# Shaping a nanobody against a Marinicauda STAS/SEC14 domain-containing protein

Target sequence: MSGDIKIMYERATGLVVAKVAGRYEQSEAERQWSQIDLVCKANHTRFILFDARERDYDVDPSLAFAGFVRLAERAVGKTIATVHRDTHRDIGMAGMLAGESVWNEVRFFLDEEAARTWLCREARAGNSEPPAAAAYA

Starting nanobody (VHH): EVQLVESGGGLVQTGGSLRLSCTASGSISGFYHIGWYRQVPGTQYELVAGIFSGVIIKYEDSVKGRFTISRDNAKNTLYLQMNSLKPEDTGMYYCAGIFSLNFPLSWGQGTQVTVSS

Every structure and binding outcome here comes from computation, and none has been measured. Numbering runs sequentially along each chain, not by an antibody scheme, and residues belong to the nanobody unless labelled as the target's.

The site centres on a helix carrying target M93, M96 and L97, a hydrophobic patch flanked by target D90 and E100. Target S62 and F65 lie on another helix, and target R107 to F109 on a strand. The nanobody's framework meets the strand and central helix, CDR3 spans both helices, and CDR2 sits near target E100.

## CDR2 and the helical face

Q: In CDR2, K58 forms a salt bridge with target E100 and rests against target W103, while P104 in CDR3 touches target S62. What do K58L and P104Q do?

A: Predicted binding is about the same, so the starting design stays. L58 still meets target W103, Q104 grazes target S62, and framework Y94 loses its hydrogen bond to target R89. The salt bridge is gone, which suggests it is dispensable here.

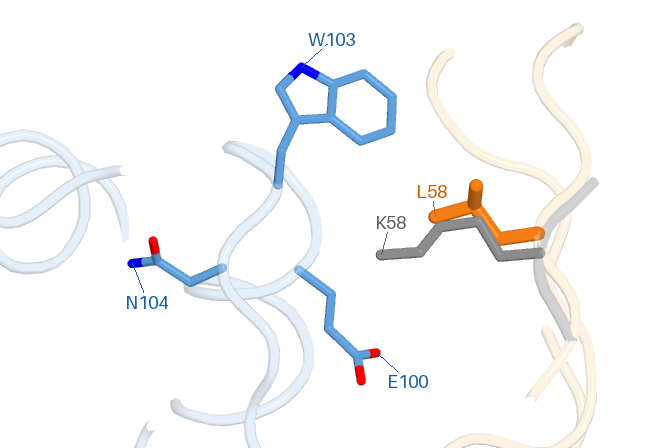
K58L beside target E100, W103 and N104, with the old side chain gray, the new one orange and target residues blue. In every panel, a dashed line is a polar contact in that particular model; only those that persist from model to model count as bonds in the text.

Q: F52 lies against target E100, and its CDR2 neighbour S53 has no lasting contact. How do F52M and S53A fare?

A: The design is predicted to bind about as tightly and is set aside. M52 only brushes target E100, K58 leaves target W103, and Y94 again loses its hydrogen bond. The ring at 52 seems to contribute little.

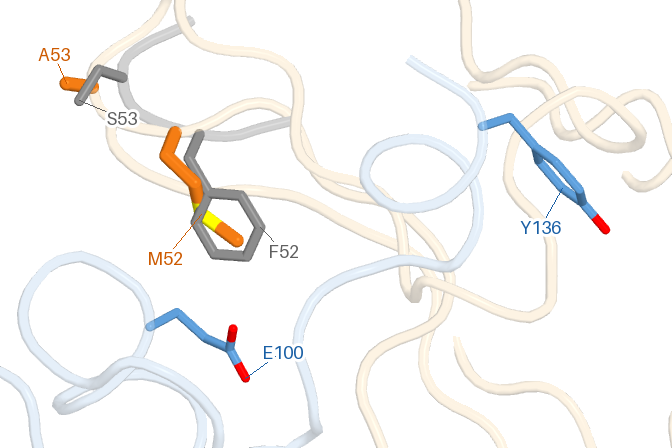
F52M and S53A with target E100 and Y136.

Q: H33 in CDR1 touches target S101, and P104 touches target S62. What follows from H33Y with P104F?

A: The prediction hardly moves, and neither replacement is kept. Y33 meets target L97 instead, F104 stays on target S62, and the Y94 hydrogen bond is lost. Any gains and losses may cancel.

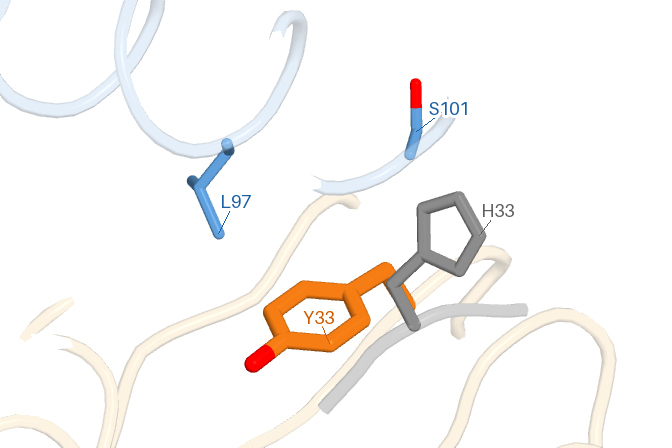
H33Y with target L97 and S101.

Q: I56 in CDR2 contacts target W103, and L105 in CDR3 covers target A94 and L97. What about I56V and L105T?

A: Predicted binding is essentially unchanged, so both are dropped. V56 falls out of contact, and T105 retains only target L97. The lost contacts apparently carry little weight.

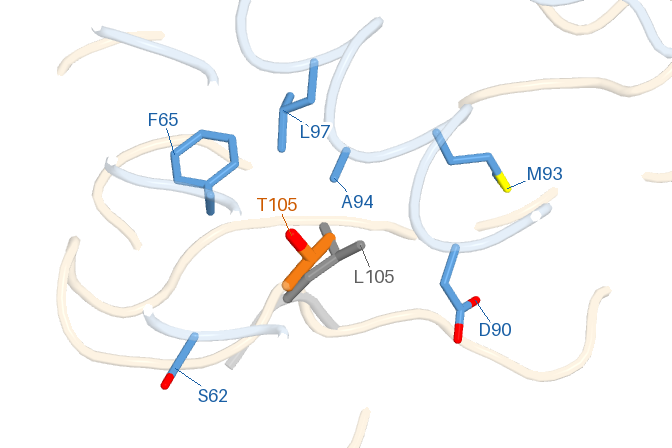
L105T among target S62, F65, D90, M93, A94 and L97.

Q: I57 in CDR2 has no steady partner, while L105 still lies on target A94 and L97. What happens with I57S and L105F?

A: This design is predicted to bind more tightly and becomes the best design so far. F105 reaches target S62, F65, M93, A94 and L97, and its backbone hydrogen-bonds to target S62. F52 gains target L97, while Y94 loses its hydrogen bond. Since S57 makes no steady contact, a ring filling the space between the helices is the likelier cause, though the replacements come together.

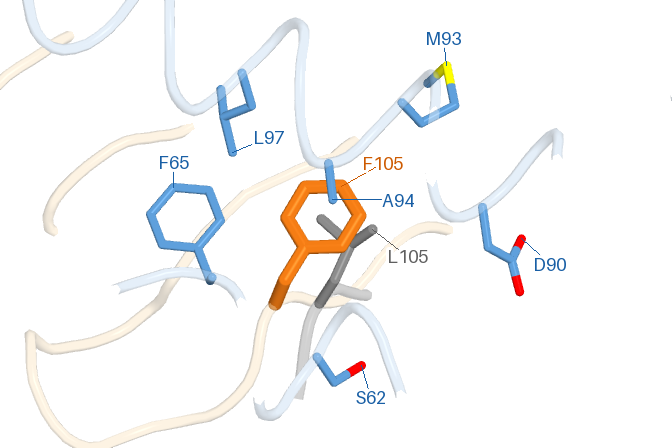
L105F among target S62, F65, D90, M93, A94 and L97.

## The loops around target L97

Q: H33 rests on target S101, and G97 in CDR3 just reaches target L97. How does a design with H33E and G97N compare?

A: It is predicted to bind more weakly and is discarded. E33 only skims target F65, L97 and S101, and N97 finds no stable partner. An acid near target E100 may be repelled, or asparagine may crowd the loop.

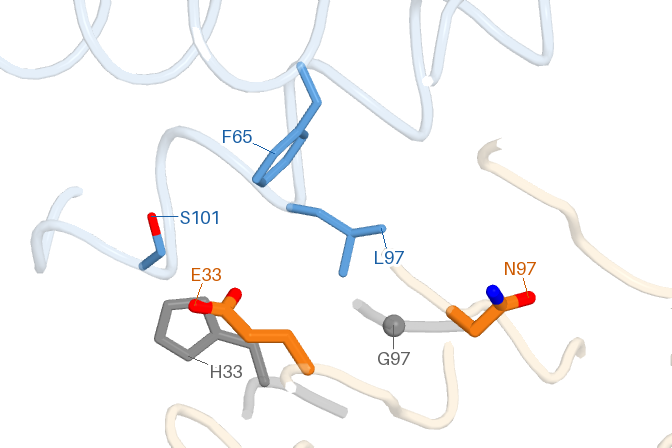
H33E and G97N with target F65, L97 and S101.

Q: F105 spans target S62, F65, M93, A94 and L97. What does F105S do alone?

A: The nanobody is predicted to bind more weakly, so phenylalanine stays. S105 holds none of those contacts, probably because serine is too small and polar to cover this largely hydrophobic surface.

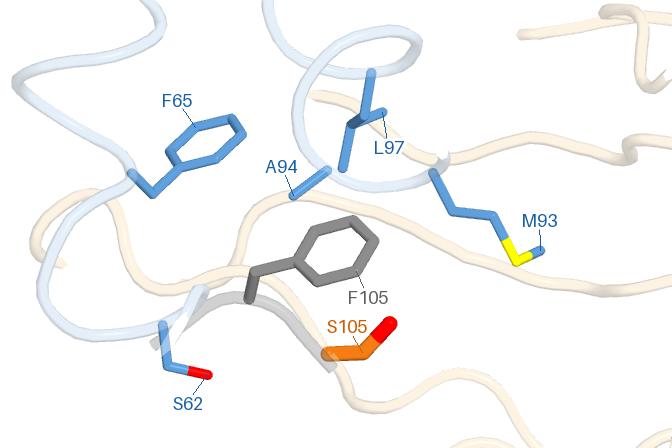
F105S with target S62, F65, M93, A94 and L97.

Q: G97 makes only glancing contact with target L97. What is the effect of G97R?

A: The design is predicted to bind far more weakly and is dropped. No reliable bound arrangement emerges, so there are no contacts to interpret. Together with the asparagine design, this suggests little room at position 97.

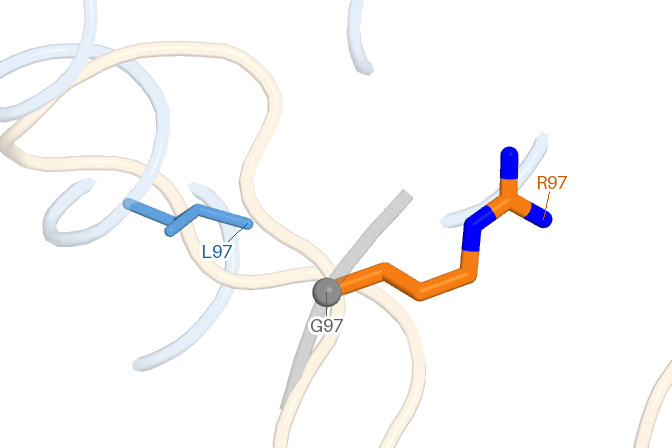
G97R laid onto the earlier design's pose, beside target L97.

Q: K58 pairs with target E100, touches target W103 and hydrogen-bonds to the backbone of target N104, while P104 grazes target S62. What comes of K58F with P104F?

A: This combination is predicted to bind far more weakly, and neither replacement survives. The nanobody cannot be placed with confidence. P104F was tolerated in an earlier pairing, so suspicion falls on the ring at 58, although this design does not isolate it.

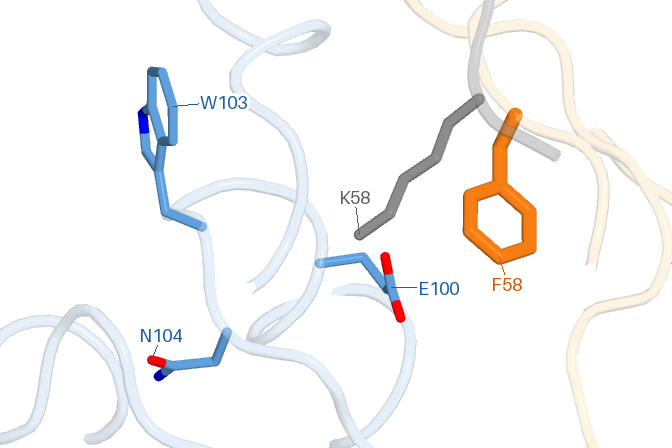
K58F with target E100, W103 and N104.

Q: I98 in CDR3 now leans on target F65. What does trimming it by one carbon, I98V, do?

A: With valine, the nanobody is predicted to bind more tightly, making this the best design so far. V98 touches target F65 and L97, while F105 loses its hydrogen bond to target S62. The smaller side chain may settle more comfortably, but the contacts only partly explain the gain.

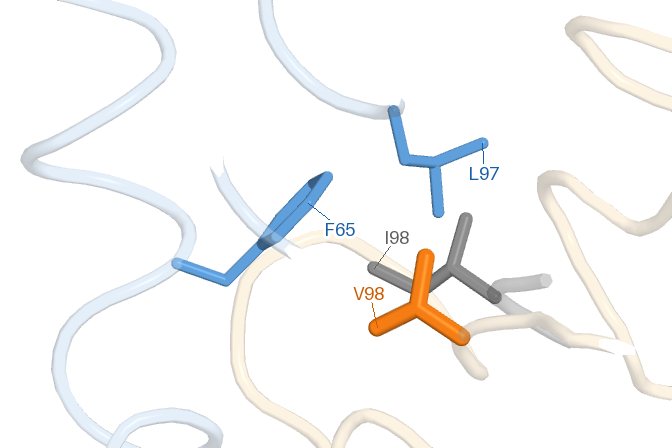
I98V with target F65 and L97.

## The polar edge and surrounding loops

Q: K58 keeps its salt bridge, touches target W103 and hydrogen-bonds to the target backbone at E100 and N104. How does K58Y fare?

A: It is predicted to bind far more weakly, so lysine remains. Y58 makes no lasting contact, and F52 slips off target S101. Because leucine was tolerated earlier, poor accommodation of an aromatic ring is a likelier explanation than lost charge alone.

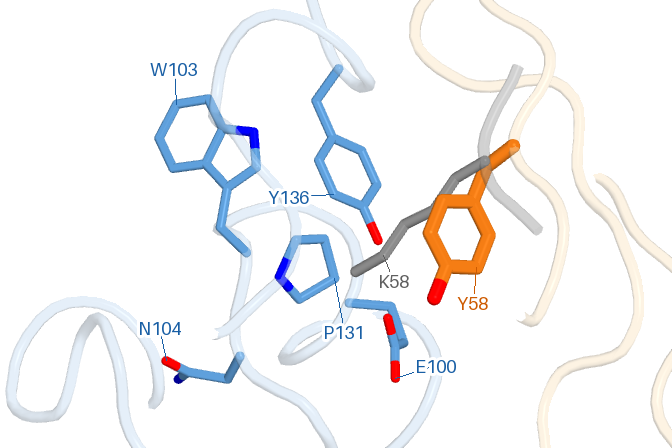
K58Y with target E100, W103, N104, P131 and Y136.

Q: The nanobody's S100, in CDR3, has no steady contact with the target. What does S100N change?

A: Predicted binding stays about level, and serine is retained. N100 also finds no partner, which probably explains the tolerance. Elsewhere, F105 gains target F65, H33 leaves target L97, and K58 loses its bonds to the target backbone.

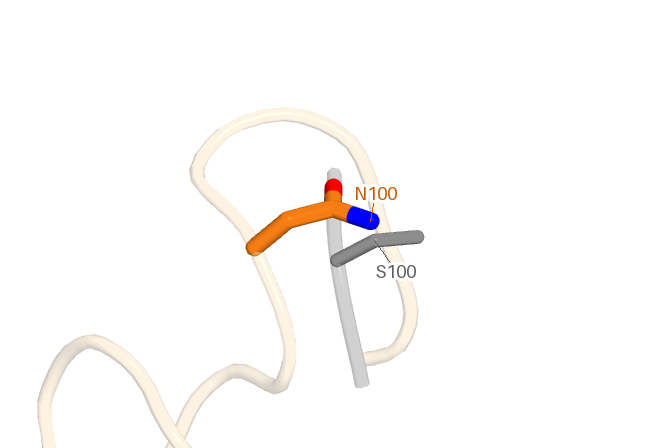
S100N, with no target residue near enough to draw.

Q: F52 now lies against target L97, E100 and S101. What happens with F52K?

A: The result is predicted to bind more tightly, and K52 is carried forward. It hydrogen-bonds to the backbone of target E100 and S101 and touches target W103. H33 gains a bond to the backbone of target L97, although Y45, L47 and I56 lose some packing. Lysine probably suits this end of the helix because it can donate hydrogen bonds to exposed carbonyls, which a phenyl ring cannot.

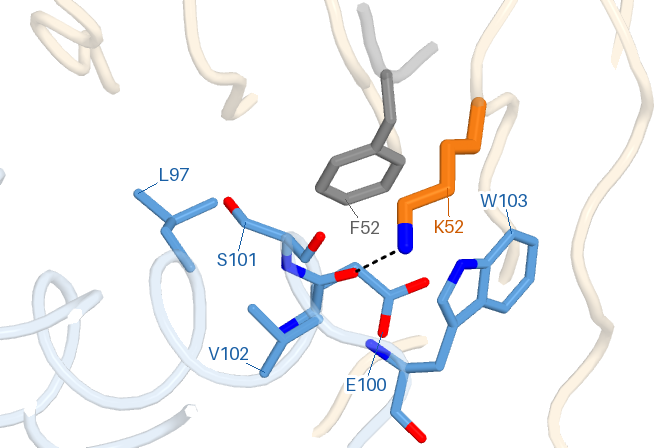
F52K with target L97, E100, S101, V102 and W103.

Q: H33 contacts target L97, E100 and S101, hydrogen-bonding to the first and last, while P104 now has no steady contact. What do H33Q and P104A bring?

A: Together they give the best design so far, predicted to bind more tightly. Q33 keeps the bond to target L97's backbone and trades the one to target S101 for target E100. Framework Y37 also bonds to target E100, and A104 grazes target S62. This polar network may explain the gain, but neither replacement is tested alone.

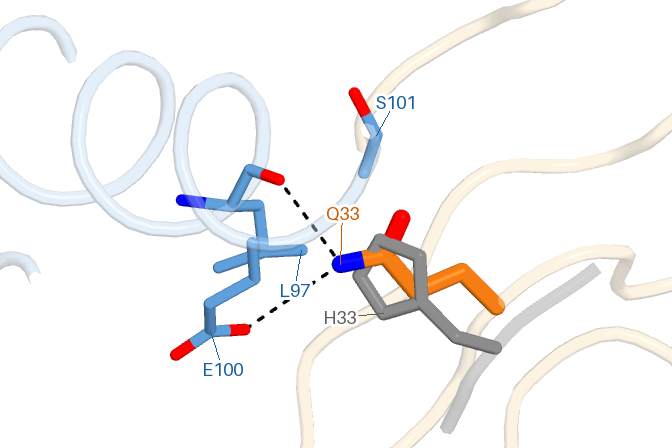
H33Q with target L97, E100 and S101.

Q: Y32 in CDR1 brushes target S101, and F105 covers target P61, S62, F65, M93, A94 and L97. How do Y32G and F105V compare?

A: The design is predicted to bind more weakly and is not kept. G32 is out of contact, and Y37 loses its bond to target E100. V105 holds target S62 and F65 but misses the central helix. That shorter reach is a plausible cause, consistent with F105S, though Y32G may contribute.

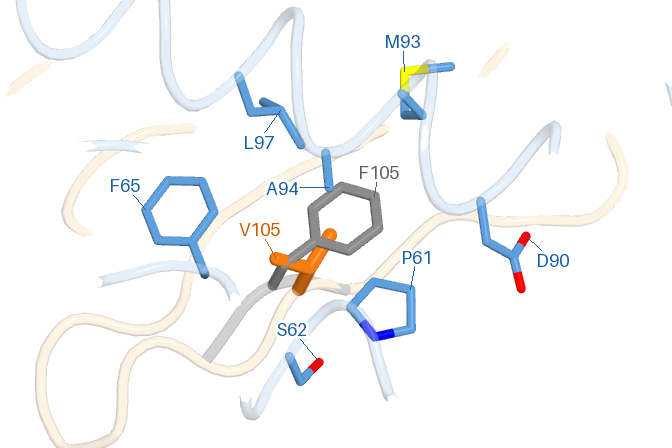
F105V among target P61, S62, F65, D90, M93, A94 and L97.

Q: Neither V55 nor I56 in CDR2 now has a steady partner. What results from V55D and I56K?

A: The nanobody is predicted to bind more tightly, and both replacements are kept. D55 has no lasting contact, but K56 lies against target Y136 and A137, and S57 forms a backbone-to-backbone hydrogen bond with target A137. K52 also meets target Y136, while F105 leaves target F65. Engaging the target's C-terminal tail probably helps, though the credit cannot be divided between the replacements.

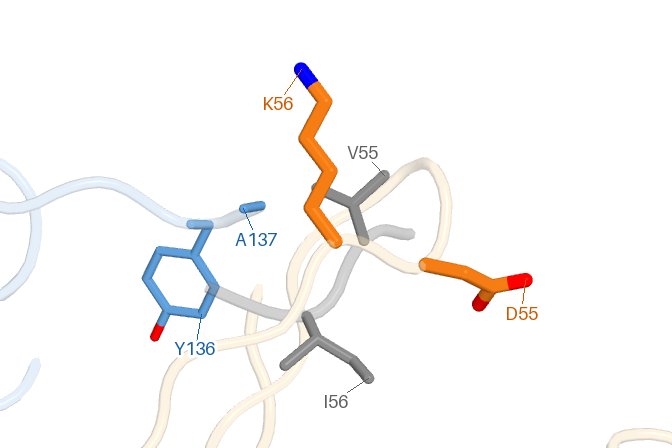
I56K and V55D with target Y136 and A137, the old binder laid onto the new pose.

## The whole interface

The best design overall: EVQLVESGGGLVQTGGSLRLSCTASGSISGFYQIGWYRQVPGTQYELVAGIKSGDKSKYEDSVKGRFTISRDNAKNTLYLQMNSLKPEDTGMYYCAGVFSLNFAFSWGQGTQVTVSS

It carries H33Q, F52K, V55D, I56K, I57S, I98V, P104A and L105F. Its interface is confidently modelled, and it is predicted to bind far more tightly than the starting nanobody.

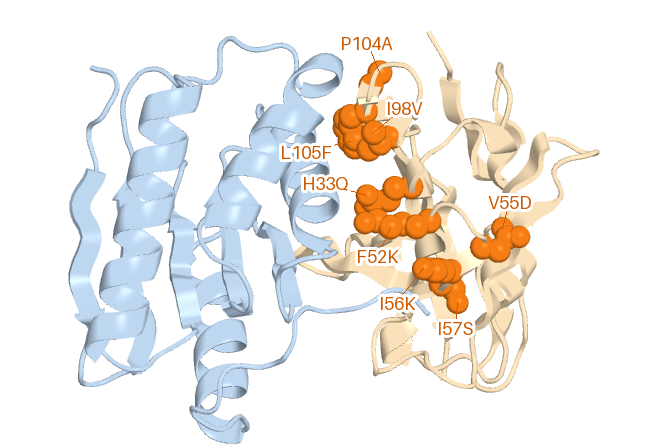
The final complex, with the target pale blue, the binder pale orange and side chains that differ from the start as orange spheres.

The predictions favor hydrophobic cover for the target's helices: a large ring at 105 over target M93, A94 and L97, and a compact valine at 98 against target F65. Framework aromatics Y37, Y45 and W107 complete that cover. T43 and Y45 pair with the backbone of target L110 and F108, while E46 and E60 form salt bridges with target R107. These framework positions are never varied, so their importance is inferred from contacts.

Around target E100 and S101, the predictions favor flexible hydrogen-bond donors: lysine at 52 and 58, and glutamine at 33, tested alongside A104. Toward the target's tail, they favor K56 together with D55.

They disfavor aromatic rings at 58, shrinking F105 to a small side chain, and replacing G97 with arginine or, alongside an acid at 33, with asparagine.